Substitutions in a minibinder against an XRE family transcriptional regulator

The target is an XRE family transcriptional regulator from Betaproteobacteria.

Target sequence: MFRAPRPAQLPHLHSLLDNIGRNDADLAKFLDISPRTLGSYRSKGQAPRVVMLSLFWESTWGQSAANCDAVNWGRLQFQENAMLKRQVAKLQRQILELEKALAEVDKAANSPIFDVR

Starting binder sequence: SQKEAYAKGLEEFRKALKGDPDKGKSALYYTELKLVIMAGNKEEAKRLFEKYREKFKKYNYPPERVKKLEELFEEMENQ

Predicted structure:
């Protein structure tokens, strides 16, 4: 179960970079630092806190933290939707079975008359 | 709510800015402005956007990111 990291307790730098998945040239441009500086942060596994927070809010973890209440509501609606879809599919199969059973009843009710000949 | 989470994130980000305001200048402006927009503070977002346009130009910040901020700002104003 994913729990959104809080801004005060950030994921490790390497995890943030892997989550974002952009090449270092793009990230260096985003951060307004040299690629060499970004490479130094990677090598040390450390970056200034403001850099860490900028990466956090760029990552999917930042989106999840910001959407915590909205995500929880959406998760509940998604789960209910999935359950309802399964119920609809089950009811549709039951309707088809009943339609088949009714067709057999109609067939039986009409068919024996011919045997009375 | 989502807006409250962004407002809290903005508070934490501004604390970090006070300690190290010069690192990653373009990312600082982008991230701060994004958080203000997503928190729904229309007046502050407008003020900061006007303030930061010159900085984005000065640093040749990627136009696609500035465009994304503009899209978010327009979405906020249309609510």
């Amino acid at each position: 179960m994913f729990r959104a990291p809080r801004p005060a307790q950030l994921p490790h730098l390497h995890s943030l970079l892997d989550n974002i998945g952009r090449n270092d040239a793009d990230l260096a441009k985003f951060l307004d630092i040299s690629p060499r500086t970004l490479g130094s942060y990677r090598s040390k596994g450390q970056a200034p806190r403001v850099v860490m927070l900028s990466l956090f809010w760029e990552s999917t973890w930042g989106q999840s933290a910001a959407n915590c209440d909205a995500v929880n509501w959406g998760r509940l609606q998604f789960q209910e939707n999935a359950m309802l879809k399964r119920q609809v599919a089950k009811l549709q199969r039951q309707i088809l079975e009943l339609e088949k059973a009714l067709a057999e009843v109609d067939k039986a009710a009409n068919s024996p008359i011919f045997d009375v000949r | 709510s989502q807006k409250e989470a962004y407002a809290k994130g903005l508070e934490e980000f501004r604390k970090a800015l006070k300690g190290d305001p010069d690192k990653g200048k373009s990312a600082l402006y982008y991230t701060e402005l994004k958080l203000v927009i997503m928190a729904g503070n229309k007046e502050e977002a407008k003020r900061l956007f006007e303030k930061y346009r010159e900085k984005f130009k000065k640093y040749n910040y990627p136009p696609e990111r500035v465009k994304k901020l503009e899209e978010l700002f327009e979405e906020m104003e249309n609510q």

All structures and effects on binding described here are computed, and none has been measured.

The first variant introduces A5P+A27I+L28F+R65A into the binder. Initially, A5 touches target A66, A27 contacts target F30 and L31, and L28 rests on target V50. Binder R65 lies against target F30 and pairs with target E58, close to the like charge of target R22. The combination is predicted to improve binding and becomes the parent, the design on which further variants are built. P5 adds target A65, F28 adds target V51, and I27 keeps its neighbors but loses a backbone hydrogen bond to target F30. Position 65 disengages, and binder K34 takes over the salt bridge. Fuller hydrophobic coverage and less repulsion may both contribute.

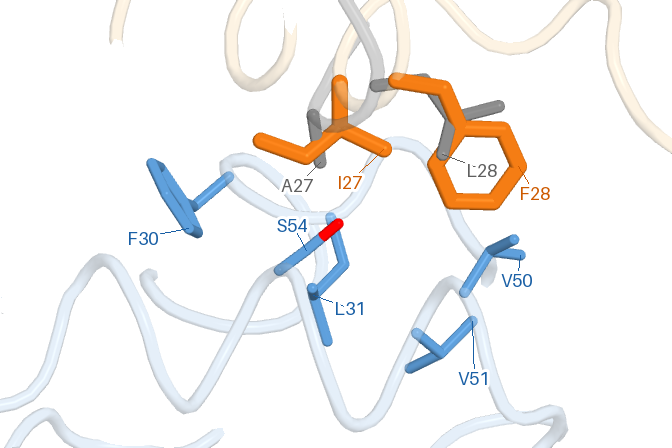
A27I+L28F beside target F30, L31, V50, V51 and S54, with old side chains in gray, new ones in orange and target residues in blue. Dashes in these pictures mark polar contacts in a single prediction; only those that persist from model to model count as bonds in the text.

A16R+K25R changes an alanine lying against target R49 and a loop lysine that touches target I33 and hydrogen-bonds to the backbone of target D32. The pair is predicted to impair binding. R16 places a positive charge beside target R49, while R25 keeps the packing but loses the hydrogen bond. Either change could be responsible.

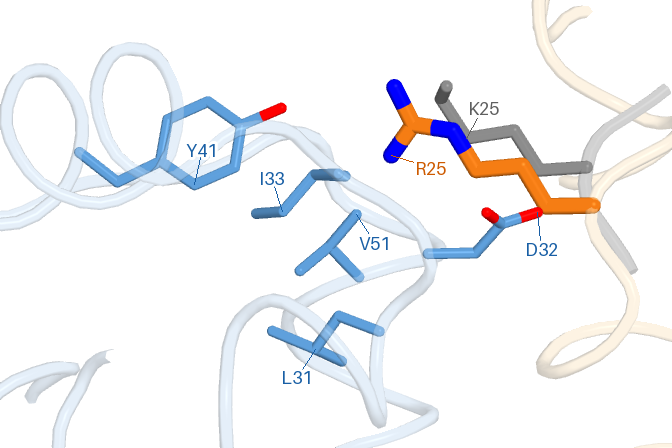
K25R with target L31, D32, I33, Y41 and V51.

F13V+K25R combines the same loop substitution with a change at F13, whose ring covers target V50 and L53. This variant is predicted to impair binding severely, and no reliable complex emerges. Valine probably leaves a hydrophobic space unfilled, although its effect is not isolated.

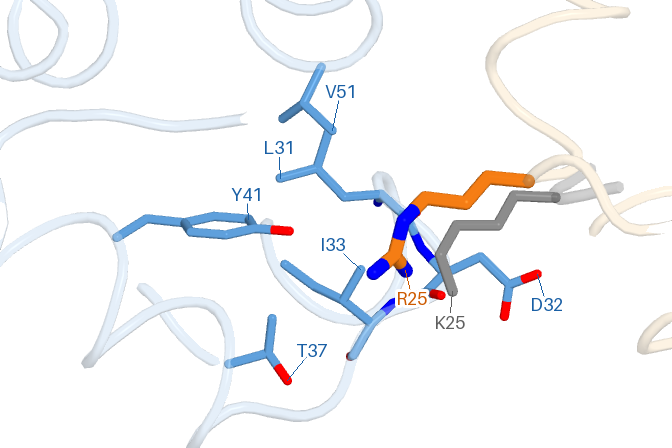
K25R overlaid on the parent's pose, near target D32, I33 and Y41.

In P5S+E12Q+S26Y+I27A, the outgoing P5 touches target A65 and A66, E12 forms a salt bridge with target R49, S26 hydrogen-bonds to target D32, and I27 meets target F30 and L31. The set is predicted to impair binding. Its placement is uncertain, so the loss of nonpolar surface and a charge pair is only a possible explanation.

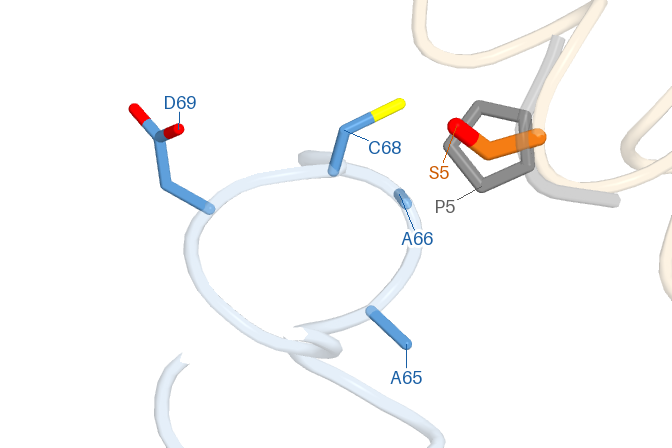
P5S with target A65, A66, C68 and D69.

E12Q+K23A+K25Y+L35Q alters the partners of target R49 and D32, along with K23, which has no stable contact, and L35, which leans on target W57. A large impairment of binding is predicted, with no dependable pose. Polar glutamine may be a poor substitute for leucine against tryptophan, but the other changes could matter as much.

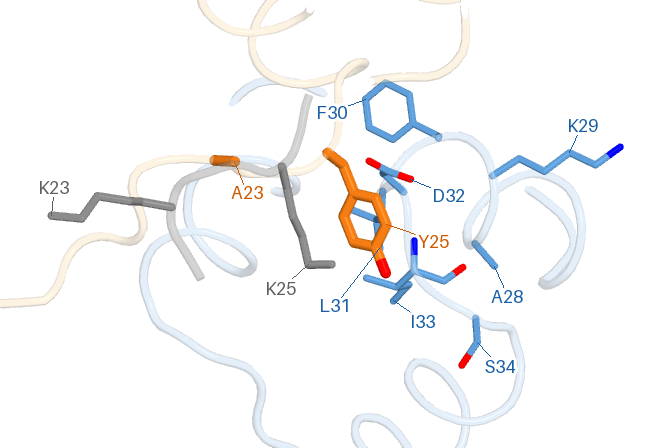
K23A+K25Y overlaid on the parent's pose, along target A28 to S34.

Y6T+K25W replaces the loop lysine and a tyrosine that contacts target W57 and A65 and hydrogen-bonds to the backbone of target Q63. Together they are predicted to impair binding greatly. The new contacts cannot be assigned, but threonine is probably too short to span the tyrosine's partners, and tryptophan lacks lysine's flexible amine.

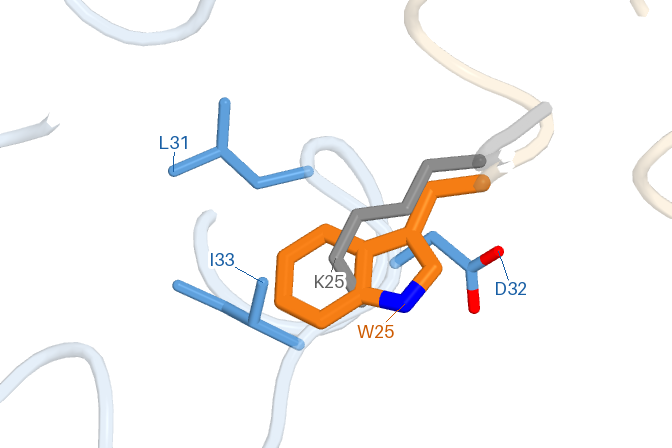
K25W overlaid on the parent's pose, beside target L31, D32 and I33.

The next variant is D20K+K25E+I27L+F28W. In the parent, D20 and F28 share target V50, F28 also reaches target V51, and K25 and I27 line target residues F30 to I33. These substitutions are predicted to impair binding. L27 and binder T31 gain target S54, but K20 leaves the interface, E25 loses the hydrogen bond and W28 gives up target V51. The losses apparently outweigh the added packing.

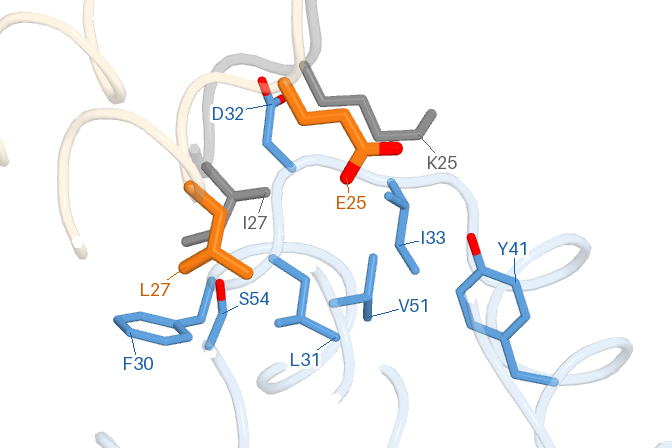
K25E+I27L with target F30, L31, D32, I33 and S54.

Q2L+P5S+A16L+S26Y changes two residues next to target A66, the alanine against target R49 and the serine bonded to target D32. Predicted binding is sharply impaired, and the binder has no well-defined position from which to read a cause. P5S and S26Y have now appeared together in two unfavorable variants, which casts suspicion on the pair without separating them.

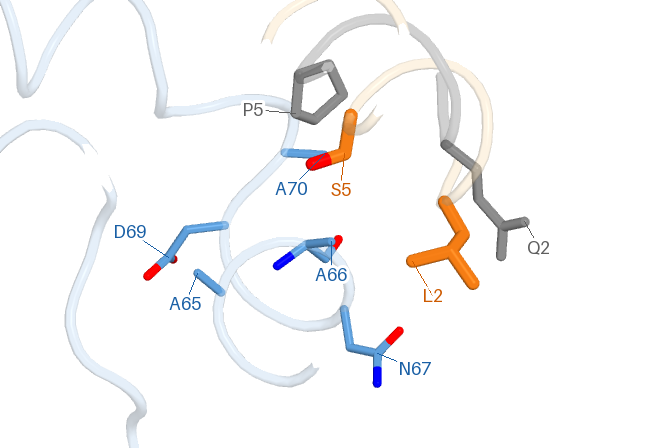
Q2L+P5S with target A65, A66, N67, D69 and A70.

D20E+I27V+Y30R+L35F affects the contacts of D20 with target V50, I27 and Y30 with target F30, and L35 with target W57. It is predicted to impair binding strongly and gives no trustworthy pose. Shortening I27 while removing the Y30 ring may leave target F30 poorly covered.

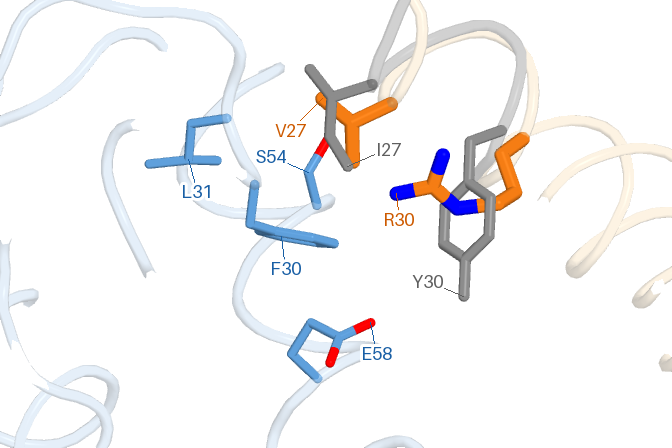
I27V+Y30R with target F30, L31, S54 and E58.

A16R+F49Y revisits the alanine beside target R49 and adds a hydroxyl to binder F49, a helix 3 residue with no lasting target contact. The pair is predicted to improve binding and is carried forward. R16 lies against target R49 despite their like charges, and Y49 stays off the interface. Elsewhere, E12 gains target L53, I27 gains target S54 and Y30 hydrogen-bonds to target E58, while K25 loses target I33. A small shift in fit may explain the gain. Because A16R is tolerated here, K25R becomes the likelier liability in A16R+K25R.

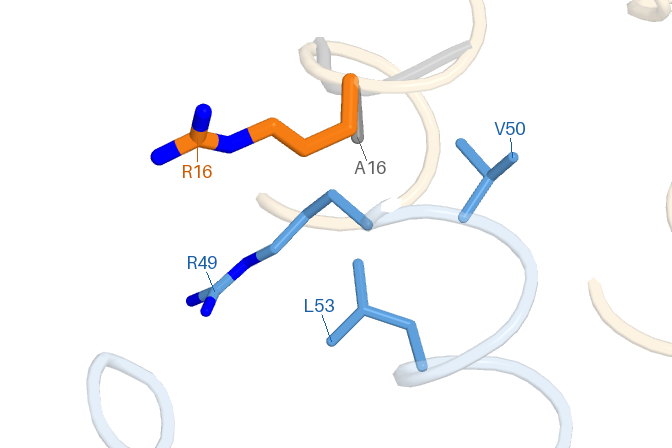
A16R with target R49, V50 and L53.

S26L+Y29K falls in helix 2, where S26 makes a backbone hydrogen bond to target D32 and Y29 has no regular target partner. This variant is predicted to improve binding and becomes the parent. L26 only grazes target D32, binder K29 makes no stable contact, and Y30 loses its packing against target E58. The contacts do not explain the improvement.

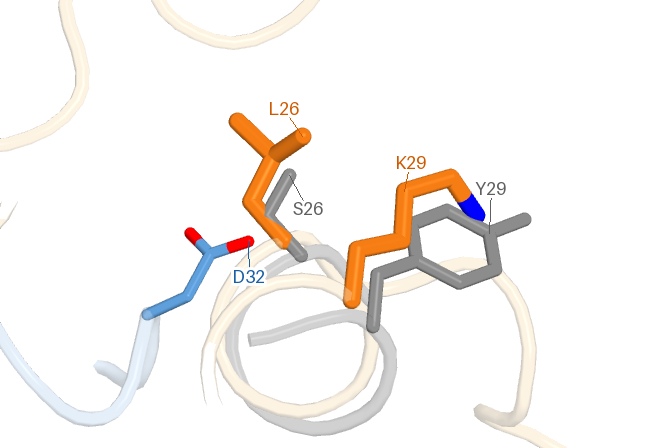
S26L+Y29K with target D32.

E12M+F13W+L17Y+T31N replaces three helix 1 residues that together cover target R49, V50 and L53, plus a threonine that hydrogen-bonds to target S54 and touches target W57. The prediction is a severe impairment of binding, without a settled pose. Larger rings may crowd the hydrophobic patch, and asparagine lacks the methyl group that threonine offers for packing.

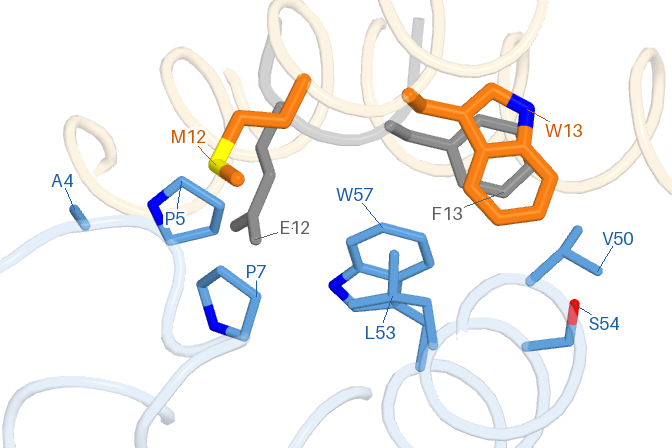
E12M+F13W with target P7, V50, L53, S54 and W57.

In K3Y+I27L+L35F+K68R, the original K3 has no steady partner, I27 touches target F30, L31 and S54, L35 meets target W57, and K68 pairs with target E58 near target R22. Although mostly conservative, the set is predicted to impair binding greatly, and its contacts are unresolved. I27L and L35F each recur from an unfavorable variant, suggesting that shape matters here as well as hydrophobicity.

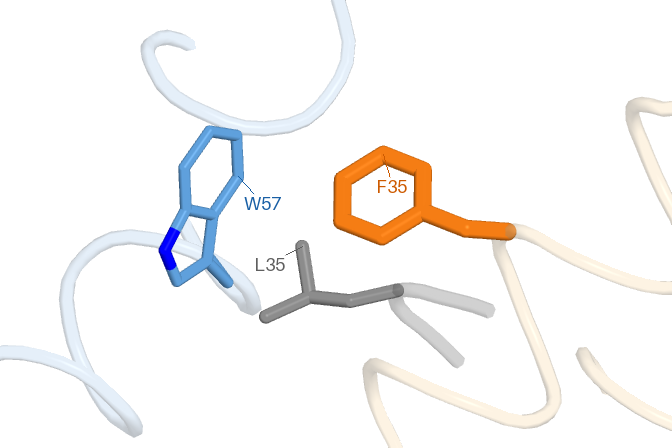
L35F overlaid on the parent's pose, beside target W57.

Y6I+E12G+L26K+Y30N exchanges Y6 at target W57 and Q63, E12 at target R49 and L53, L26 at the edge of target D32, and Y30 at target F30 and E58. Binding is predicted to be heavily impaired, and no consistent arrangement is found. Losing both tyrosines plausibly costs packing and hydrogen bonds, while glycine may destabilize helix 1.

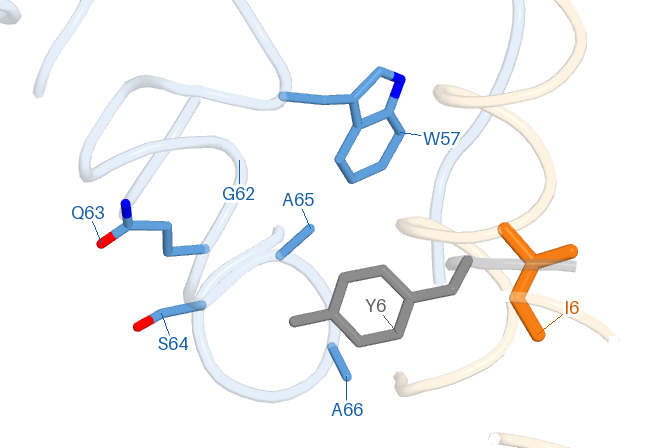
Y6I overlaid on the parent's pose, with target W57 and G62 to A66.

E12Y+R16W+Y30I+L35I puts aromatic rings at two positions facing target R49 and L53. It also places isoleucine where Y30 meets target F30 and E58 and where L35 meets target W57. These changes are predicted to impair binding by a wide margin. The pose is unreliable, but the two rings may compete for space, and I30 cannot supply the tyrosine's hydrogen bond.

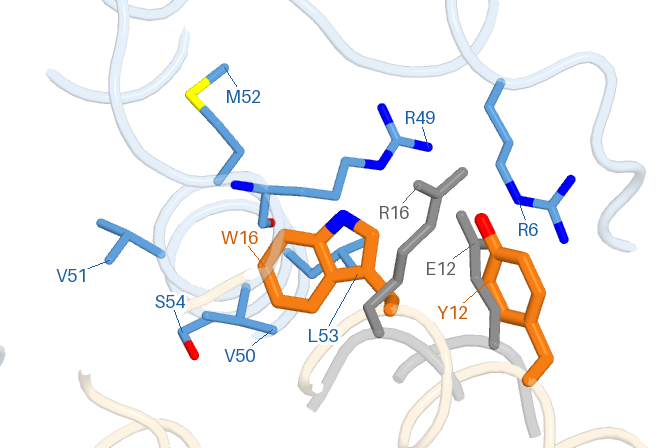
E12Y+R16W overlaid on the parent's pose, with target R6 and R49 to S54.

Q2S+R16Y+K18A+R53K changes Q2, which brushes target A66, and R16, which lies against target R49 and L53. Binder K18 and R53 have no persistent contacts. The variant is predicted to improve binding and replaces the parent. Y16 rests on target R49, S2 skims target A65, and Y30 again packs against target E58, while A18 and K53 remain unengaged. A neutral ring probably keeps contact with the arginine without repelling it, though the other substitutions may contribute.

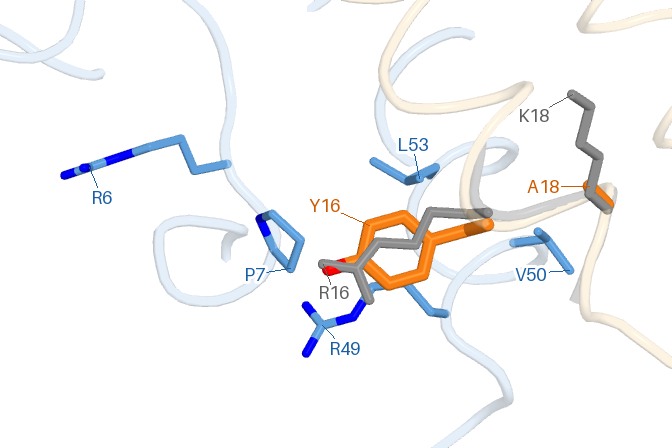
R16Y+K18A with target R6, P7, R49, V50 and L53.

L26I+P62R alters a leucine with a backbone hydrogen bond to target D32 and a loop proline that touches target K29. The pair is predicted to impair binding. I26 now simply packs against target D32. R62 reaches target F30 and forms a salt bridge with target E58, but it approaches target R22, and binder Y30 loses its contacts with target F30 and E58. The arginine appears to displace a better-suited partner while adding repulsion.

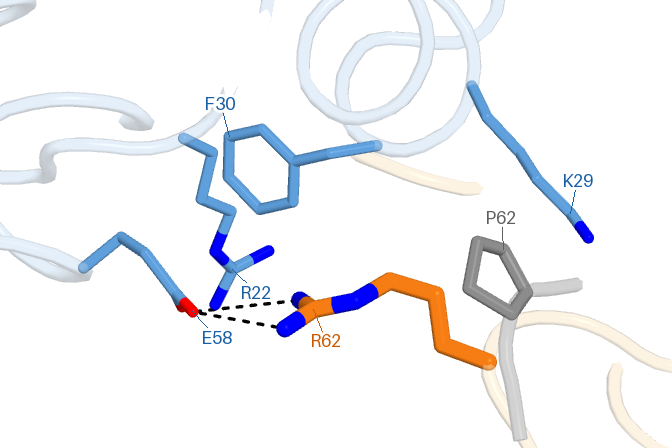
P62R with target R22, K29, F30 and E58.

The best design overall carries Q2S+A5P+A16Y+K18A+S26L+A27I+L28F+Y29K+F49Y+R53K+R65A. Its interface is modelled with confidence, and the substitutions together are predicted to improve binding greatly over the start.

Final binder sequence: SSKEPYAKGLEEFRKYLAGDPDKGKLIFKYTELKLVIMAGNKEEAKRLYEKYKEKFKKYNYPPEAVKKLEELFEEMENQ

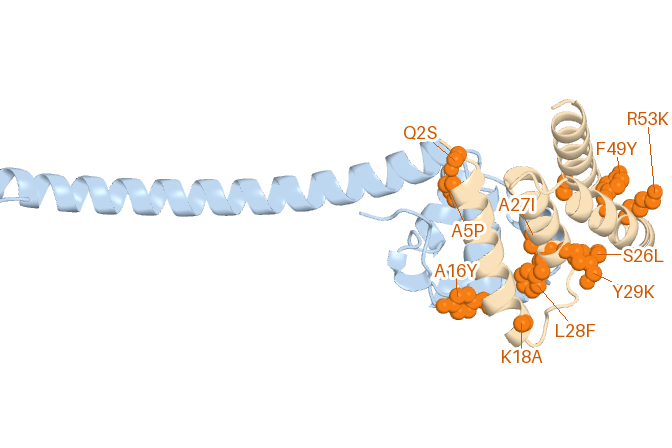
The whole final complex, with the target in pale blue, the binder in pale orange and side chains that differ from the start as orange spheres.

For this target, the predictions favor a closely fitted hydrophobic face on binder helices 1 and 2, although no substitution is tested alone. Binder F13, L17 and F28 cover the patch formed by target V50, V51 and L53. Binder I27, Y30 and Y61 surround target F30, while Y6, T31, K34 and L35 surround target W57. At the rim, the favored design sets proline at position 5 against target A65 and a neutral tyrosine at position 16 against target R49.

The favored polar contacts come from tyrosine at position 6, bonded to the backbone of target Q63 to A65, lysine at 25, bonded to the backbone of target D32, and threonine at 31, bonded to target S54. Binder Y30, K34 and K68 engage target E58 through a hydroxyl and positive charges. The predictions argue against replacing binder Y6, E12, F13, K25, Y30 or L35, since every variant that does so fares worse, even with a similar side chain. They also suggest avoiding arginine at binder positions 62 and 65, where a salt bridge to target E58 comes with a like charge near target R22.